The target is a tail assembly chaperone from Micrococcales: MPNIPAGAKTPQDHKPEAFKPKVEKVDIELPDGTDDNGDPQTRTVPGRRVTMPVTVGGTIDVEVPDEALDDFEVLDDIRAVQDDNDASRLPSLLRRLVGDQYRDVLKALKGPNGRVTTEAGSTFVMDLFAALSPNS

The starting binder is a nanobody: QVQLQESGGGLVQPGGSLRLSCAASGFNLLFNFMSWVRQAPGEGREWVSSINAGSGYTYYADSVKGRFTIARDNVKNTLYLLMDSLKSDDTAVYYCARSFFPGGYDSWGQGTQVTVSS

Co-folded model of the target and the binder:
Amino acid sequence: MPNIPAGAKTPQDHKPEAFKPKVEKVDIELPDGTDDNGDPQTRTVPGRRVTMPVTVGGTIDVEVPDEALDDFEVLDDIRAVQDDNDASRLPSLLRRLVGDQYRDVLKALKGPNGRVTTEAGSTFVMDLFAALSPNS
Amino acid sequence: QVQLQESGGGLVQPGGSLRLSCAASGFNLLFNFMSWVRQAPGEGREWVSSINAGSGYTYYADSVKGRFTIARDNVKNTLYLLMDSLKSDDTAVYYCARSFFPGGYDSWGQGTQVTVSS
């Protein structure tokens, strides 16, 4: 049996308290303007609720409309991350995927010092994006 | 720029083991969903295993579950495929590949030949 090189991670190394994000197909209500009386209207679109592990045994649910992935700027952000290692695109990628949930996500990712580390933010965004990709 | 270089293939008897390596340069494995894909002579490409960006969750084709292990060393920027209990059906050229959103692969290595023969 081949030896695992020092420093390599295996599936057993990810035996978690942390777990893979869970993905559930859901219908999502999005704002759709107002009617003639000024009352807010919504439209229902398909999407996914992703249950994401966060620090210290907790989870957060985020809802991502399927249409959010059909976005030229999402493609641009992820290509810059992949091709140029440009982690500075990850906050904008997160905003485009989760919309108004962005600040709730950051709140859930804060560590004991009140900050979201770049590692925590990057890991969350990459895990979310991977969970939404059709080939995972 | 983006380069992937596989190594570690060879000739092995059924029941044997091999470790494949894929050295990556020009990008960081941490930020990329990576896969092993194999191709037997005269056949299409067959997905084998993947490891996601970030936390490193792993995925396996049913044909290799329990026999193959994908691993990643972020310091060496190297992807591995540990193959155990090899069968003749595992004979193929093995490629490491980087996933491309919205699907498929945008970068491939040159491949490494694995031959399982008695």

The site combines helical target residues, around R79 to L90 and S122 to A130, with loops near both ends of the chain. From the binder's CDR1, F31 rests against target V81, N85 and A87. In CDR2, Y57 lies along target F19 to P21, while in CDR3, R98 pairs with target D83 and F101 meets a hydrophobic patch. The framework touches the target's N-terminal loop.

Nothing here is measured: structures and effects on binding all come from a model. Numbering is sequential and follows no antibody scheme. Each step alters the parent sequence, meaning the best binder so far.

The first step makes three replacements: A to L at position 53, F to L at 101 and G to S at 103. The complex is predicted to be looser than the parent's. In the parent, A53 touches target M126, and F101 nestles among target L69, L75, I78 and F129. Leucine may fill that patch less well, but the variant has no reliable pose to show it.

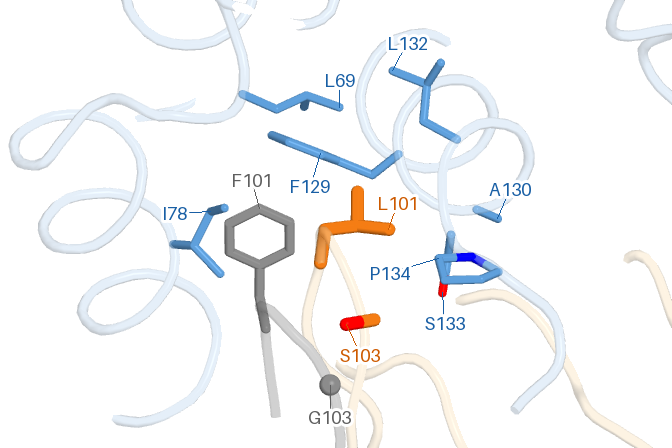
F to L at 101 and G to S at 103, with old side chains gray, new ones orange, and target residues including L69, I78 and F129 blue. These views use one predicted model apiece and draw its polar contacts as dashes; the text follows the consensus of the predictions, so the two can differ.

The next step changes Y to G at position 57. Predicted affinity is lower than the parent's. The tyrosine hydrogen-bonds to the backbone of target F19 and lies against F19, K20 and P21. The variant's placement is uncertain, but glycine has neither ring nor hydroxyl, which probably explains the loss.

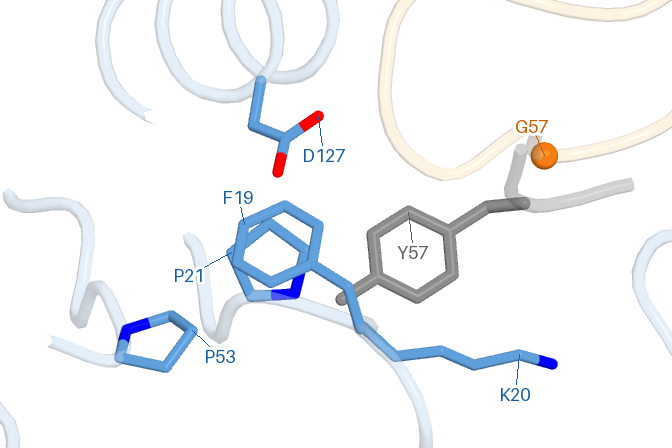
Y to G at 57, beside target F19, K20 and P21.

Y to G at position 57 returns with N to T at 28, L to G at 30 and F to Y at 33. The computed effect on binding is unfavorable. The parent's N28 bonds to target N85 through its backbone, and its F33 touches target A130. No dependable pose emerges, and the CDR1 replacements together fail to offset the missing tyrosine.

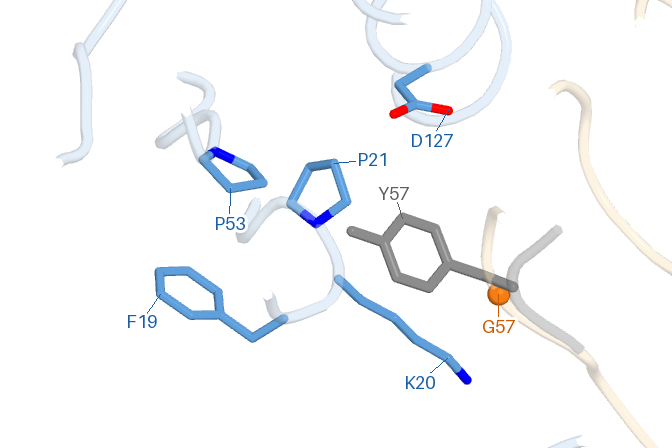
Y to G at 57, overlaid on the parent's pose near target F19, K20 and P21.

Next come T to Y at position 58, R to D at 98 and G to Q at 103. The model expects a looser complex. The parent's R98 forms a salt bridge with target D83, so aspartate could turn attraction into repulsion. With three replacements and no trustworthy pose, that remains an inference.

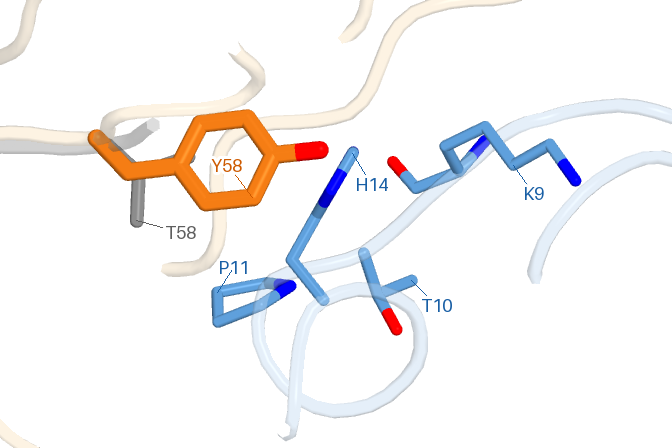
T to Y at 58, overlaid on the parent's pose near target T10, P11 and H14.

Another step combines N to H at position 32, T to S at 58 and Y to L at 59. Affinity is predicted to fall. In the parent, N32 hydrogen-bonds to target Q82 and T58 leans on target P11. Either contact might suffer, but the variant cannot be placed with confidence.

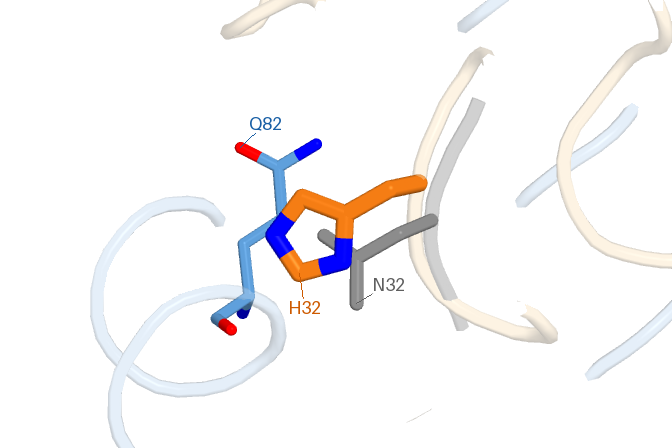
N to H at 32, beside target Q82.

Now take A to P at position 53, F to R at 100, G to F at 103 and Y to F at 105. The predicted effect is strongly favorable, and this becomes the parent sequence. Where F100 lay against target R79, R100 forms a salt bridge with target D83, despite R79's nearby positive charge. Binder P53 touches target A130 as well as M126, while neither new phenylalanine finds a steady partner.

The pose shifts, adding contacts from F31 to target Q82 and M126 and from F33 to target F129, although S99 loses target Q82 and F101 loses target I78. Charge pairing and closer helix packing plausibly help, but no replacement can be credited alone.

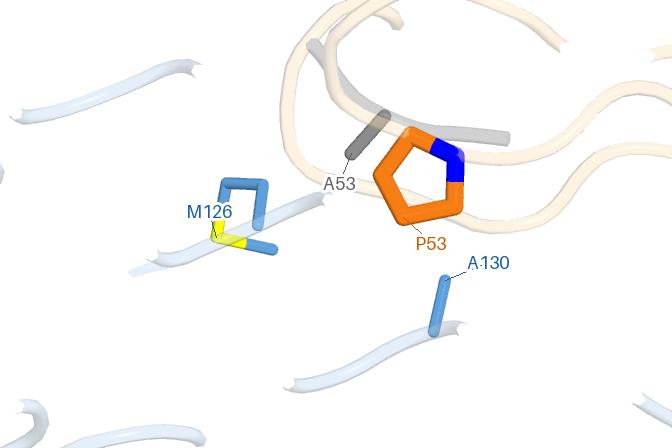
A to P at 53, beside target M126 and A130.

The following step changes G to E at position 56, in CDR2. The modelled complex is much looser than the new parent's. Neither residue holds a target contact, but the binder moves, separating F33 from target F129 and N52 from target A130. The loop may need glycine's backbone freedom.

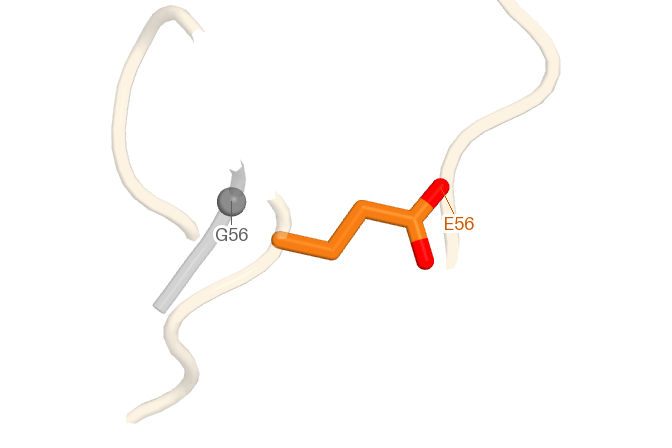
G to E at 56, with the parent overlaid on the new pose and no target residue close enough to draw.

Consider N to T at position 28, N to L at 32, Y to E at 57 and R to K at 100. Predicted affinity is far lower. The parent's Y57 now rests on target A18 and K20, its N32 on target Q82. Lysine keeps the charge at 100, whereas glutamate removes the ring at 57, a plausible cost that the uncertain pose cannot confirm.

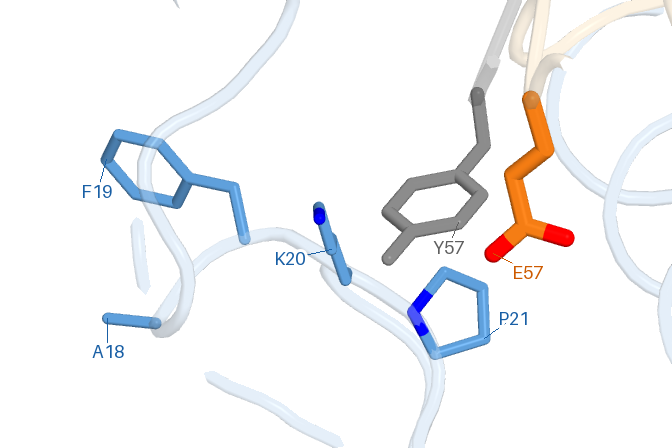
Y to E at 57, beside target A18, F19 and K20.

The next variant carries F to S at position 27, F to T at 33, G to H at 54 and G to Q at 56. The computed effect is strongly unfavorable. F33 covers target F129, A130 and S133, while the smaller threonine only grazes A130. H54 gains packing with target M126 and Q56 bonds to target H14, but N52 and P53 both lose target A130. The new contacts apparently cannot repay the lost helix packing or glycine flexibility.

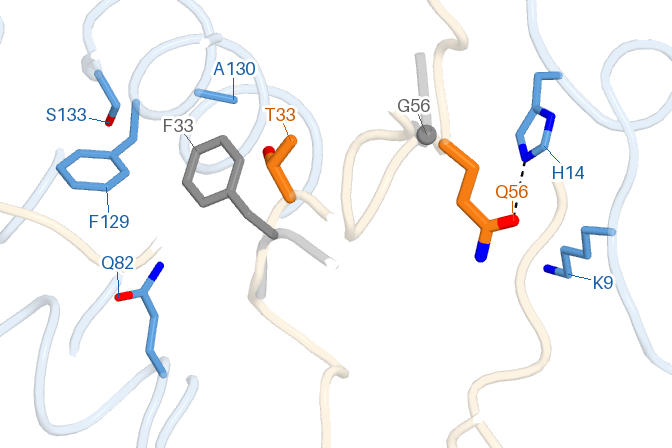
F to T at 33 and G to Q at 56, with target H14, F129, A130 and S133.

With G to L at position 26, N to M at 52 and Y to K at 57, the complex is expected to be much looser. This step replaces the side chains that meet target A130 from position 52 and target A18 and K20 from 57. Without a credible pose, their shares in the loss are unknown.

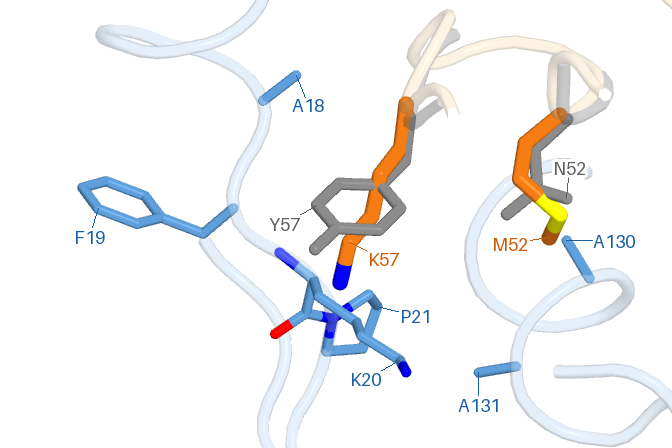
Y to K at 57 and N to M at 52, overlaid on the parent's pose near target A18, K20 and A130.

Changing Y to N at position 59 gives similar predicted affinity, and the parent stays. Tyrosine only brushes target S136, and asparagine only brushes target E17, suggesting that this CDR2 position contributes little.

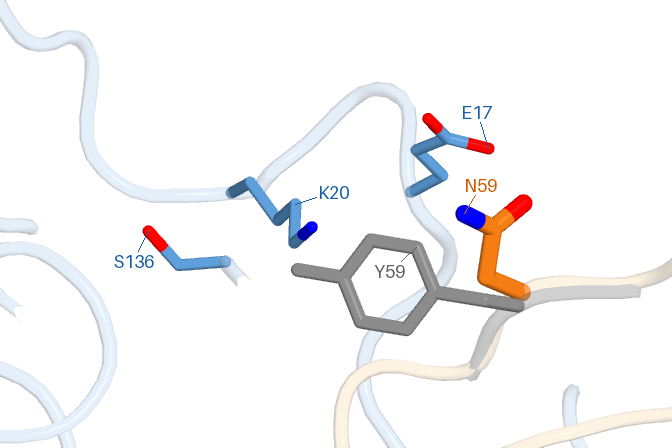
Y to N at 59, with target E17, K20 and S136.

The next step joins N to T at position 28, P to Q at 102 and G to D at 104. The predicted effect is favorable, and all three enter the parent sequence. In a shifted pose, T28 hydrogen-bonds through backbone and side chain to target N85, which N28 hardly reached. The backbone of Q102 bonds to target N135, where proline had no steady contact; D104 has no partner. The new bonds may explain the gain, though T28 also appears in two losing variants and is never tested alone.

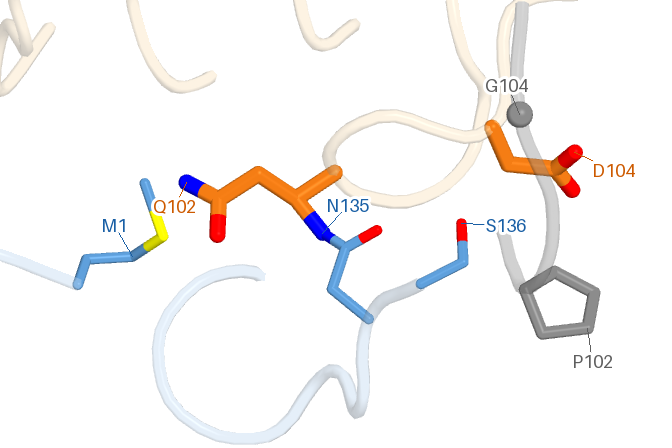
P to Q at 102 and G to D at 104, with the parent overlaid on the new pose near target M1, N135 and S136.

With T to V at position 58, the modelled complex is about as tight as the parent's, so the replacement is not kept. Threonine has no steady contact here, while the similarly shaped but nonpolar valine meets target P11. The shifted pose adds framework contacts too, yet more contacts need not mean better predicted binding.

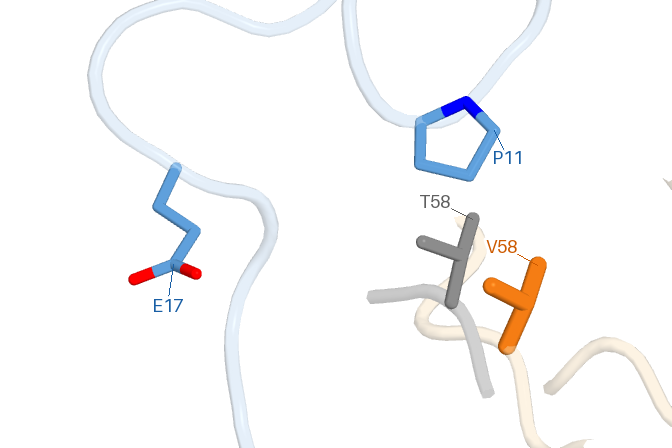
T to V at 58, with target P11 and E17.

Next are F to Y at position 31, P to F at 53, F to A at 101 and Q to G at 102. Computed affinity drops sharply. Y31 keeps the old contacts and F53 adds target F129, but A101 loses that same residue and G102 loses the bond to target N135. As the pose moves, F33 and N52 leave target A130. Trimming CDR3 or crowding the helix from position 53 could each be responsible.

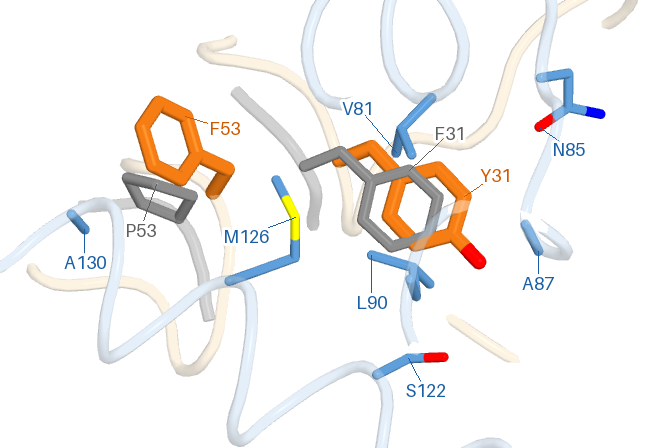
F to Y at 31 and P to F at 53, with target V81, L90, M126 and A130.

Another step makes L to S at position 30, Q to K at 102 and D to G at 104. The modelled effect is unfavorable. Serine, like leucine, only skims target M126, and position 104 still has no partner. The bond from 102 to target N135 disappears as the pose shifts, a possible cause even though F101 gains target L75.

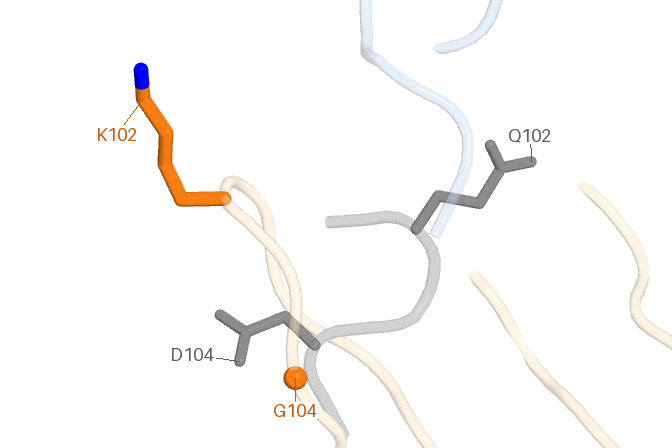
Q to K at 102 and D to G at 104, with the parent overlaid on the new pose and no target residue close enough to draw.

Now come G to A at position 54, Y to L at 57 and F to Y at 103. The predicted complex is far looser. The parent's G54 sits just against target T123, M126 and D127, and leucine removes the ring facing target A18 and K20. That loss fits earlier results at 57, but the variant's pose is unresolved.

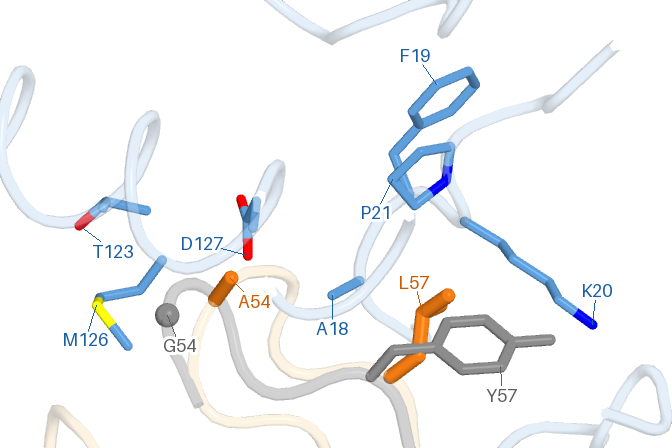
G to A at 54 and Y to L at 57, overlaid on the parent's pose near target A18, K20, M126 and D127.

Changing L to F at position 30 raises predicted affinity, and the replacement is kept. Leucine scarcely reaches target M126, whereas phenylalanine lies against target S122 and T123. The larger ring probably bridges a gap between CDR1 and the helix. The pose adjusts, bringing F33 to target S133 and S55 to target A18, while F31 leaves target A87.

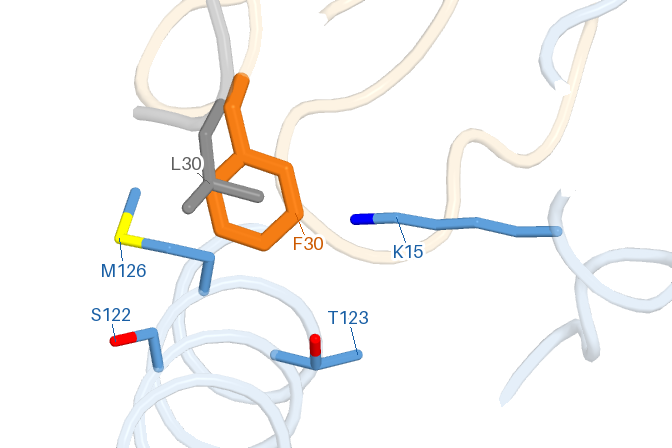
L to F at 30, with target S122, T123 and M126.

This is the best design overall, predicted to bind far better than the start: QVQLQESGGGLVQPGGSLRLSCAASGFTLFFNFMSWVRQAPGEGREWVSSINPGSGYTYYADSVKGRFTIARDNVKNTLYLLMDSLKSDDTAVYYCARSRFQFDFDSWGQGTQVTVSS

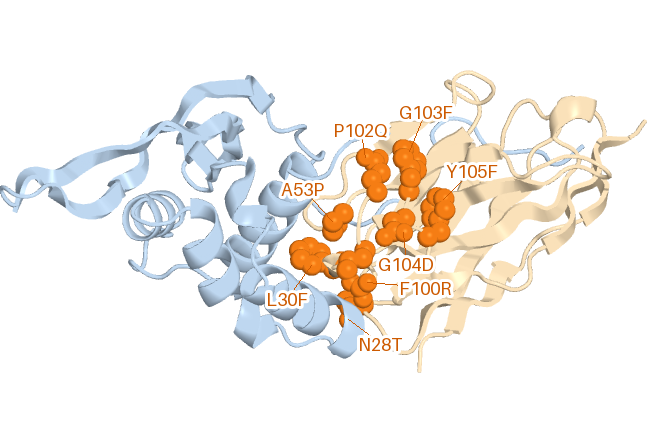
The final complex, with the target pale blue, the binder pale orange and side chains that differ from the start as orange spheres.

The binder carries forward T28, F30, P53, R100, Q102, F103, D104 and F105, of which only F30 is tested alone.

Against the target's helices, the predictions favor aromatic side chains: F30 on target S122 and T123, F31 among target V81, L90 and M126, and F33 and F101 on target F129. Compact N52 and P53 cover target A130. They also favor positive R98 and R100 facing target D83, a small hydrogen-bonding residue at 28 for target N85, and tyrosine at 57 along target F19 and K20.

The predictions argue against replacing Y57 or G56 and, less certainly because the replacements come in groups, against shrinking F33 or F101, making 98 acidic or giving up Q102. Positions 58 and 59 tolerate the single replacements tried, with no predicted gain.